Researcher: The target is a bacterial cold shock protein: MANGTVKWFNATKGYGFIAPEDGGADVFVHIRQVEQSGMSELQDNQKVSYEVETGRNGKSQATNIQAA
The starting binder is a nanobody, numbered sequentially along its chain: QVQLVESGGGPVEAGGSLRLSCAASGRIDDILELAWFRQAPGKEREFLSVLDWYGDETSIADSVKGRFTMSRDPAKITVYLQMNGLKPEDTAVYYCAAMTTVTETEPYKASDVDDWGQGTQVTVSS

In silico complex, binder last:
């Protein structure tokens, strides 16, 4: 479980980025992951908790996103 | 996974034109960007063009700017690469590529691609 703040999210583009609380690299979040958490979008500057999943090509994304 | 099928390749004379097509299927709702790459014999895959599917914006590599144009068919998940003024140096396998995750790093590299097509051969004779 990691904590961060939504840097920006654009529901029309279908993705956004979370700035990690500890100052690491921004974490990509796909709208499908937001929908799987029961939300339709994230708000800029929203506080969230999340997991980081590494995909088959070595790229990471946020999963299991929850409002904090 | 997204499945990508390229078509429209073949032999063409120098100075000629071709239009490549790429049809996407499978988990198409995950697609954020579609791109064209090419691979000449003995070389690494080279980025050519990318389209932001929902924003309807394209970018094209400087090496082909003014000759190649990327577009889409809004009625289906299909993108095109219009290639004009073809040269023997353009001989390559042309690949369609899908990005279902996005990095903010530019320029696009083959390692950024989530799903590849099988490729279509373009051969430009002098």
């Amino acid at each position: 479980m990691a904590n961060g703040t939504v840097k920006w999210f654009n529901a029309t583009k279908g993705y956004g980025f979370i700035a990690p609380e500890d100052g690491g690299a921004d974490v990509f979040v796909h709208i499908r992951q937001v929908e799987q958490s029961g939300m339709s979008e994230l708000q800029d500057n929203q506080k969230v908790s999340y997991e980081v999943e590494t995909g088959r090509n070595g790229k990471s994304q946020a999963t299991n996103i929850q409002a904090a | 996974q997204v499945q990508l099928v390229e078509s429209g390749g073949g032999p063409v004379e120098a100075g000629g034109s071709l239009r490549l097509s790429c049809a996407a299927s499978g988990r198409i709702d995950d697609i954020l960007e579609l791109a064209w790459f090419r691979q000449a014999p003995g070389k690494e895959r080279e980025f050519l063009s990318v389209l932001d599917w929902y924003g309807d914006e394209t970018s094209i590599a400087d090496s082909v700017k003014g000759r190649f144009t990327m577009s889409r068919d809004p009625a289906k998940i299909t993108v095109y690469l219009q290639m004009n003024g073809l040269k023997p140096e353009d001989t390559a396998v042309y690949y369609c590529a899908a990005m279902t995750t996005v990095t903010e790093t530019e320029p696009y590299k083959a390692s950024d691609v989530d799903d590849w097509g099988q490729g279509t051969q373009v051969t430009v004779s002098s």
What does the site look like?

Modeller: The target's strands present W8, Y15, F17, F28 and H30, along with K7, K59 and Q61. Its loops add K13, D26, R56 and N57, and a helical stretch adds I31 and R32. These structures and binding effects are all computed, and however plausible, none is a measurement.

Researcher: Each step alters the parent sequence, the best binder so far. The start has no reliable pose, so T101 in CDR3 has no defined partners. Rate T101I: is it predicted to help, hurt or be neutral?

Modeller: It helps, and joins the parent sequence. I101 rests against the target's F28, K59 and Q61, with a backbone hydrogen bond to K59. Replacing a hydroxyl with more hydrocarbon probably suits the aromatic ring and the lysine's nonpolar stem.

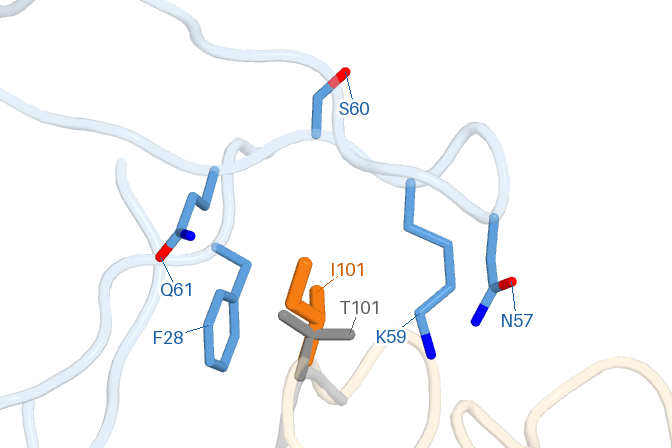
T101I beside target F28, N57, K59, S60 and Q61, with the old side chain gray, the new one orange and the target's residues blue. Only one of the repeated predictions is pictured each time, with dashes for its possible hydrogen bonds; only those that persist from model to model count as bonds in the text.

Researcher: Does I101D, at that same contact with target F28, K59 and Q61, weaken or strengthen the predicted association?

Modeller: It weakens it greatly, and no dependable pose remains. Burying a charge against F28 is probably costly, even with a lysine nearby.

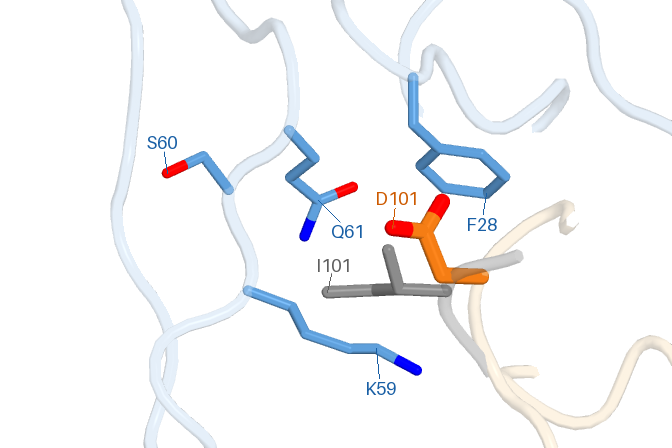
I101D laid onto the parent's pose, with target F28, K59, S60 and Q61.

Researcher: D52 in CDR2 forms a salt bridge with target K13, and T100 in CDR3 grazes target F28 and H30. Could D52G with T100W cost the binder some grip?

Modeller: Yes, the predicted grip loosens. W100 meets target R56, and the binder's Q1 and Y54 gain contacts, but G52 has no lasting partner. The lost bridge may outweigh those gains, though neither substitution is isolated.

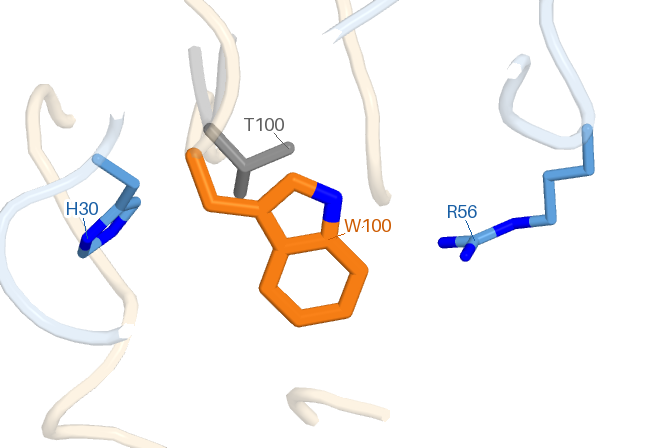
T100W with target H30 and R56.

Researcher: D114 in CDR3 hydrogen-bonds to target R56 and N57 and forms a salt bridge with K59. How does D114N rate in the predictions?

Modeller: It hurts badly, leaving the binder without a settled pose. Asparagine is similar in size but neutral, which suggests that the charge helps anchor CDR3 here.

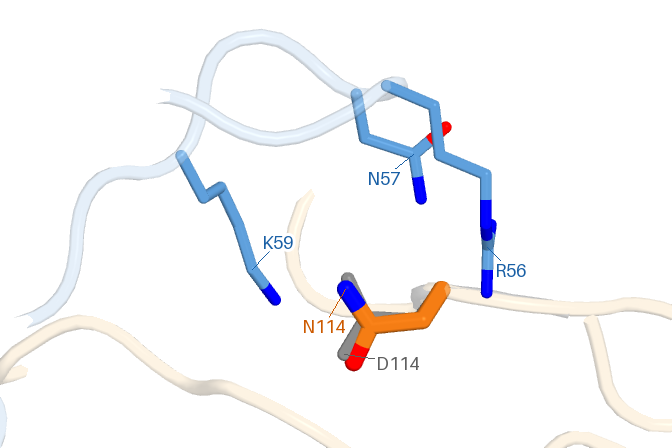
D114N laid onto the parent's pose, with target R56, N57 and K59.

Researcher: Nearby, D112 makes a backbone hydrogen bond to target K59. Does D112T, with D114W replacing that bridging aspartate, weaken or strengthen the modelled association?

Modeller: It weakens it sharply, and the pose becomes uncertain. Two negative charges disappear beside a basic loop while bulk is added, and either could contribute.

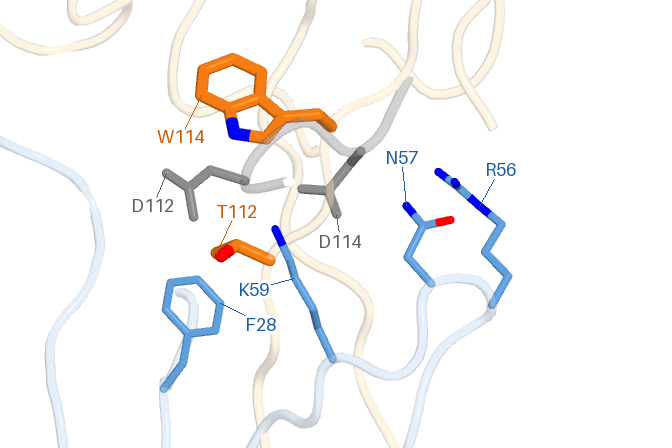
D114W and D112T laid onto the parent's pose, with target F28, R56, N57 and K59.

Researcher: G55 in CDR2 only brushes target T12. Could G55D, combined with D114N at the K59 bridge, cost some grip?

Modeller: Yes, the predicted grip loosens greatly, with no reliable pose. D114N does that alone, so this says little about G55D.

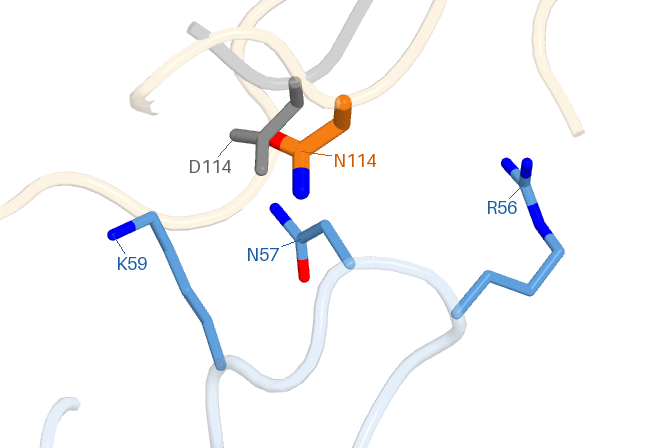
D114N with target R56, N57 and K59.

Researcher: At those same two positions, how do the predictions rate G55S with D114N?

Modeller: The pair hurts badly, again without a clear pose. Serine does not compensate for D114N, and its own effect stays hidden.

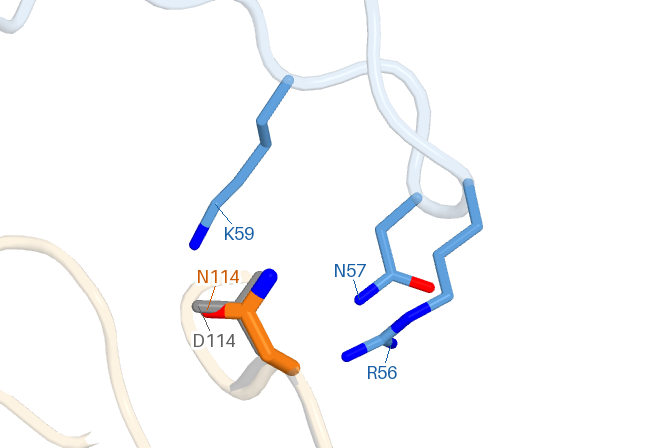
D114N laid onto the parent's pose, with target R56, N57 and K59.

Researcher: L32 in CDR1 lies against target G14, Y15, F28 and H30. Does L32I weaken or strengthen the predicted association?

Modeller: It strengthens it, and is carried forward. I32 keeps the three rings but leaves G14, while the binder's Y54 now meets target G14 and I31. Branching closer to the backbone may let the neighbouring loops fit better.

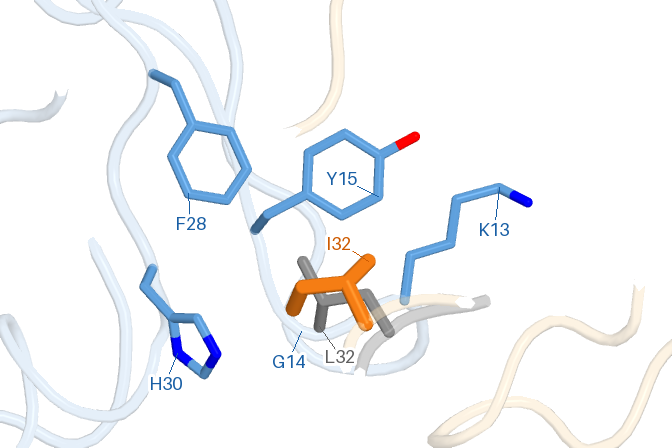
L32I with target K13, G14, Y15, F28 and H30.

Researcher: D30 in CDR1 makes a backbone hydrogen bond to target H30. Could D30N cost some grip?

Modeller: No, the predicted grip stays about the same, and the parent sequence keeps D30. N30 makes the same bond, which presumably needs no side-chain charge.

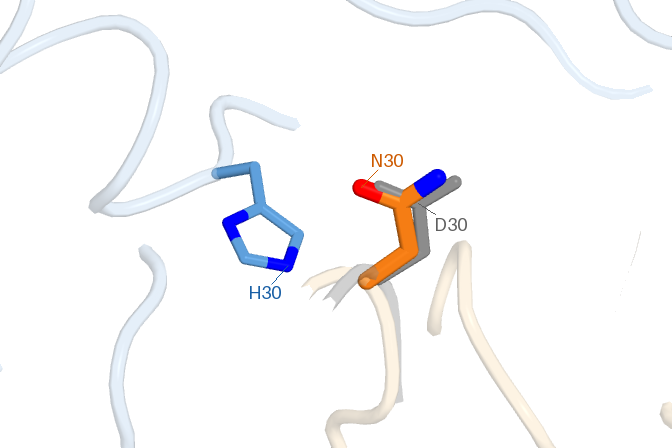
D30N with target H30.

Researcher: Neither D56 in CDR2 nor E106 in CDR3 touches the target consistently. Rate D56G with E106K.

Modeller: The pair is predicted to help, and both enter the parent sequence. Neither new residue has a steady partner either, so the contacts explain neither the gain nor which substitution supplies it.

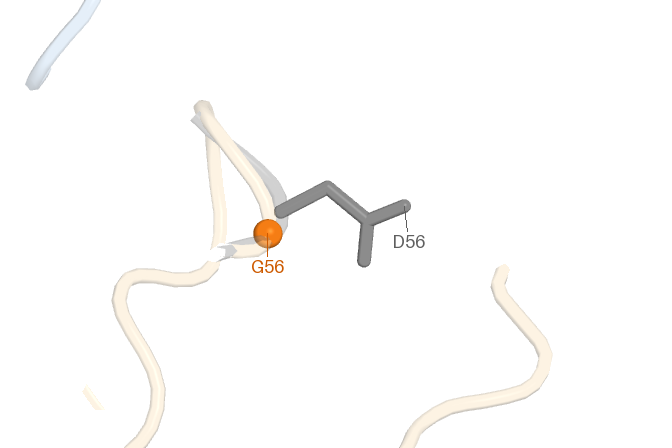
D56G, with no target residue close enough to draw.

Researcher: D30 has its backbone bond to target H30, and I101 now contacts target F28, K59, S60 and Q61. Does D30Q with I101F weaken or strengthen the association?

Modeller: It is predicted to weaken it greatly. Q30 loses that bond and only skims target R56, while F101 loses Q61 and the backbone bond to K59. The binder's D114 also drops its bond to R56. New polar contacts to target R32, K13 and W8 suggest a shifted fit, which either substitution could cause.

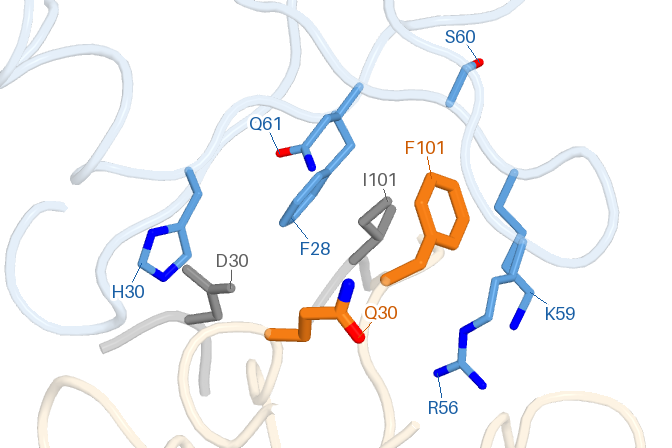
I101F and D30Q with target F28, H30, R56, K59, S60 and Q61.

Researcher: E104 in CDR3 forms a salt bridge with target K7 and lies on F17, close to the like-charged D26. Could E104Y, with I101M at the F28 contact, cost some grip?

Modeller: Yes, the computed grip loosens greatly. M101 keeps all of isoleucine's contacts except S60, whereas Y104 holds on to nothing. That points toward position 104, but methionine's flexibility may also carry a cost.

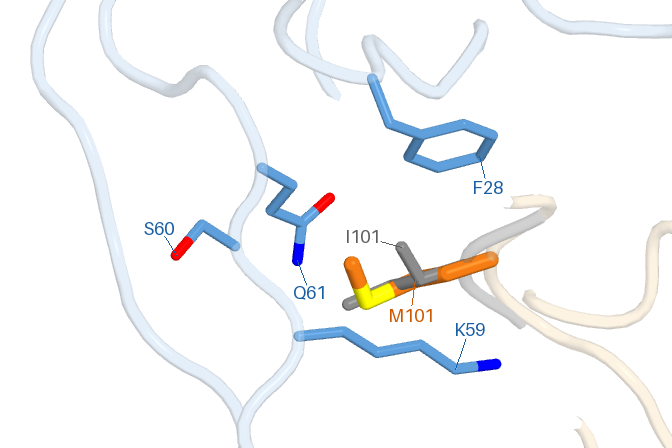
I101M with target F28, K59, S60 and Q61.

Researcher: In the current parent sequence, D52 only just reaches target K13, and G55 brushes T12. How do the predictions rate D52E with G55D?

Modeller: They help, and both are kept. E52 and D55 each form a salt bridge with target K13. Glutamate's extra reach and the added carboxylate plausibly hold the lysine together, though their shares cannot be separated.

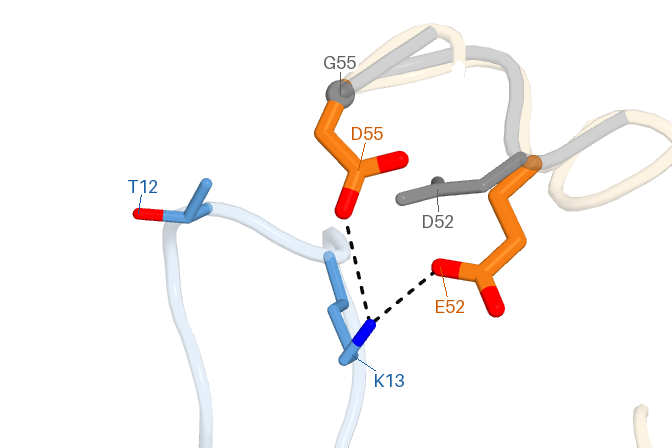
G55D and D52E with target T12 and K13.

Researcher: Does I101Y alone, where isoleucine meets target F28, K59, S60 and Q61, weaken or strengthen the predicted association?

Modeller: It weakens it greatly. Y101 still touches F28 and K59 but loses S60, Q61 and the backbone bond, and the binder's V102 comes off F28. The ring seems too bulky to let the loop seat properly.

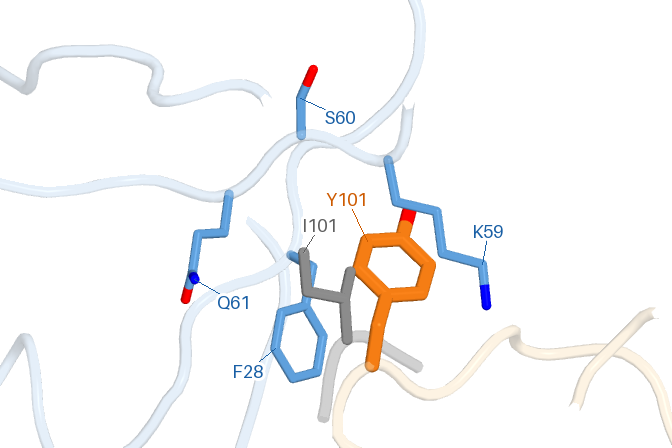
I101Y with target F28, K59, S60 and Q61.

Researcher: I32 covers target Y15, F28 and H30, and E104 touches target K7 and F17. Could I32A with E104I cost some grip?

Modeller: Yes, a great deal of predicted grip is lost. A32 retains only Y15, and I104 only F17. New contacts from the binder's I31, Y54 and T103 do not compensate. Alanine probably leaves the aromatic patch underfilled, though I104 may contribute.

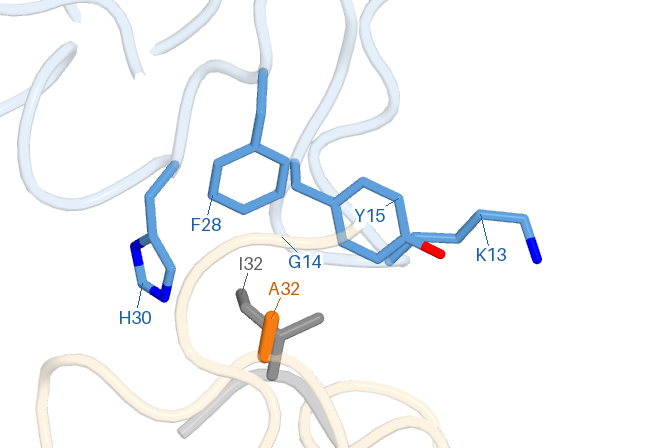
I32A with target K13, G14, Y15, F28 and H30.

Researcher: D115 in CDR3 forms a salt bridge with target R56. Rate D115F.

Modeller: It is predicted to hurt. F115 lies against the arginine, but that contact appears to be worth less than the charge pair.

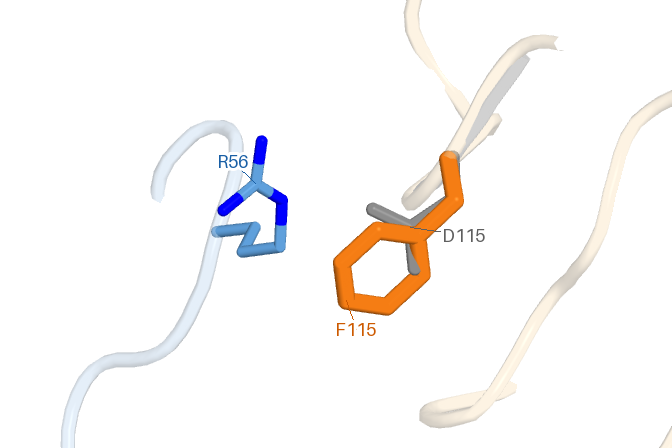
D115F with target R56.

Researcher: D29 in CDR1 rests on target R32 and forms a salt bridge with it, while D114 engages target R56, N57 and K59. Does D29S with D114V weaken or strengthen the modelled association?

Modeller: It weakens it. S29 still touches R32 and V114 touches K59, but both bridges vanish, as do D114's hydrogen bonds. The binder's I101 and D112 lose their backbone bonds to K59, while its S111 gains one. The lost charges probably matter, yet a pose survives, so this parent sequence can dock without D114.

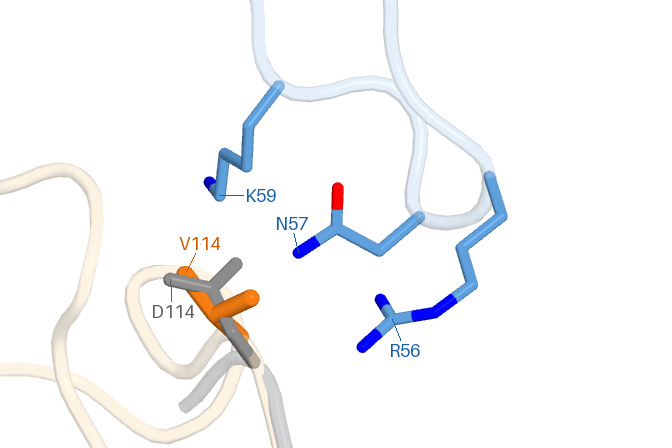
D114V with target R56, N57 and K59.

Researcher: Could E104L alone, replacing the glutamate by target K7, F17 and D26, cost some grip?

Modeller: No, the predicted grip is about the same, and E104 stays. L104 keeps F17, while the binder's I101 slips off target S60. Losing the K7 bridge may be offset by ending the repulsion from D26. So the charge looks dispensable, and the I32A pair's loss more likely stems from alanine, although isoleucine and leucine need not behave alike.

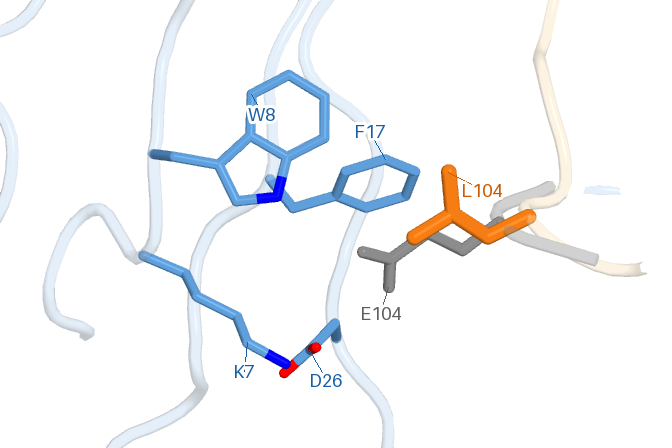
E104L with target K7, W8, F17 and D26.

Researcher: How do the predictions rate I101T, restoring the original residue against target F28, K59, S60 and Q61?

Modeller: It hurts. T101 keeps F28, K59 and the backbone bond but no longer reaches S60 or Q61. Threonine probably fits while supplying too little nonpolar surface.

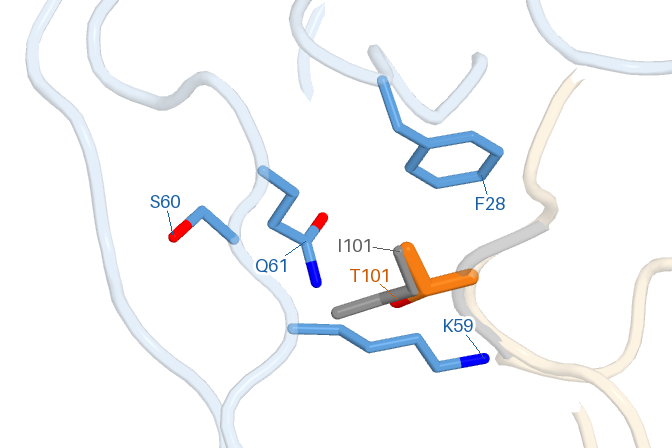
I101T with target F28, K59, S60 and Q61.

Researcher: Which design comes out best?

Modeller: The one carrying L32I, D52E, G55D, D56G, T101I and E106K, which has a confident modelled interface and is predicted to bind far better than the start: QVQLVESGGGPVEAGGSLRLSCAASGRIDDIIELAWFRQAPGKEREFLSVLEWYDGETSIADSVKGRFTMSRDPAKITVYLQMNGLKPEDTAVYYCAAMTIVTETKPYKASDVDDWGQGTQVTVSS

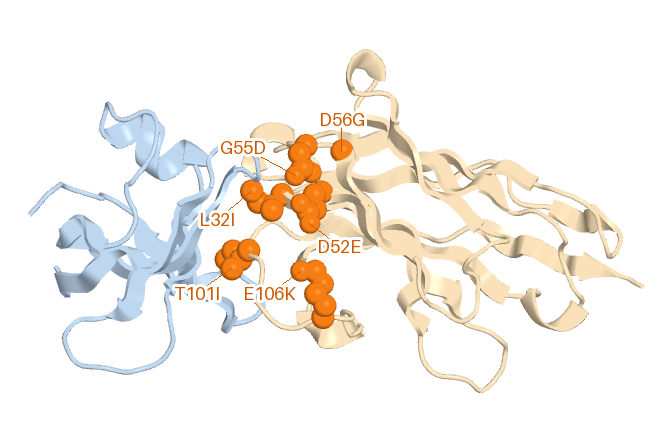
The whole final complex, with the target pale blue, the binder pale orange and the side chains that differ from the start as orange spheres.

Researcher: What does this target want from a binder?

Modeller: The predictions favor branched, medium-sized hydrophobic side chains over its aromatic face. The binder's I32 covers target Y15, F28 and H30, and I101 fits among F28, K59 and Q61, with V102 alongside. At 101 they disfavor charge, aromatic bulk and the smaller threonine, and shrinking 32 looks risky.

Around that core, they favor acids facing the target's basic residues: E52 and D55 at K13, D114 at K59, D115 at R56 and probably D29 at R32. Neutral replacements are best avoided, especially at 114. Backbone bonds from binder positions 30, 101 and 112 to 114 complete the interface. There is more latitude at 30, where asparagine serves, and at 104, where glutamate and leucine both lie on target F17 and are predicted to bind about equally well.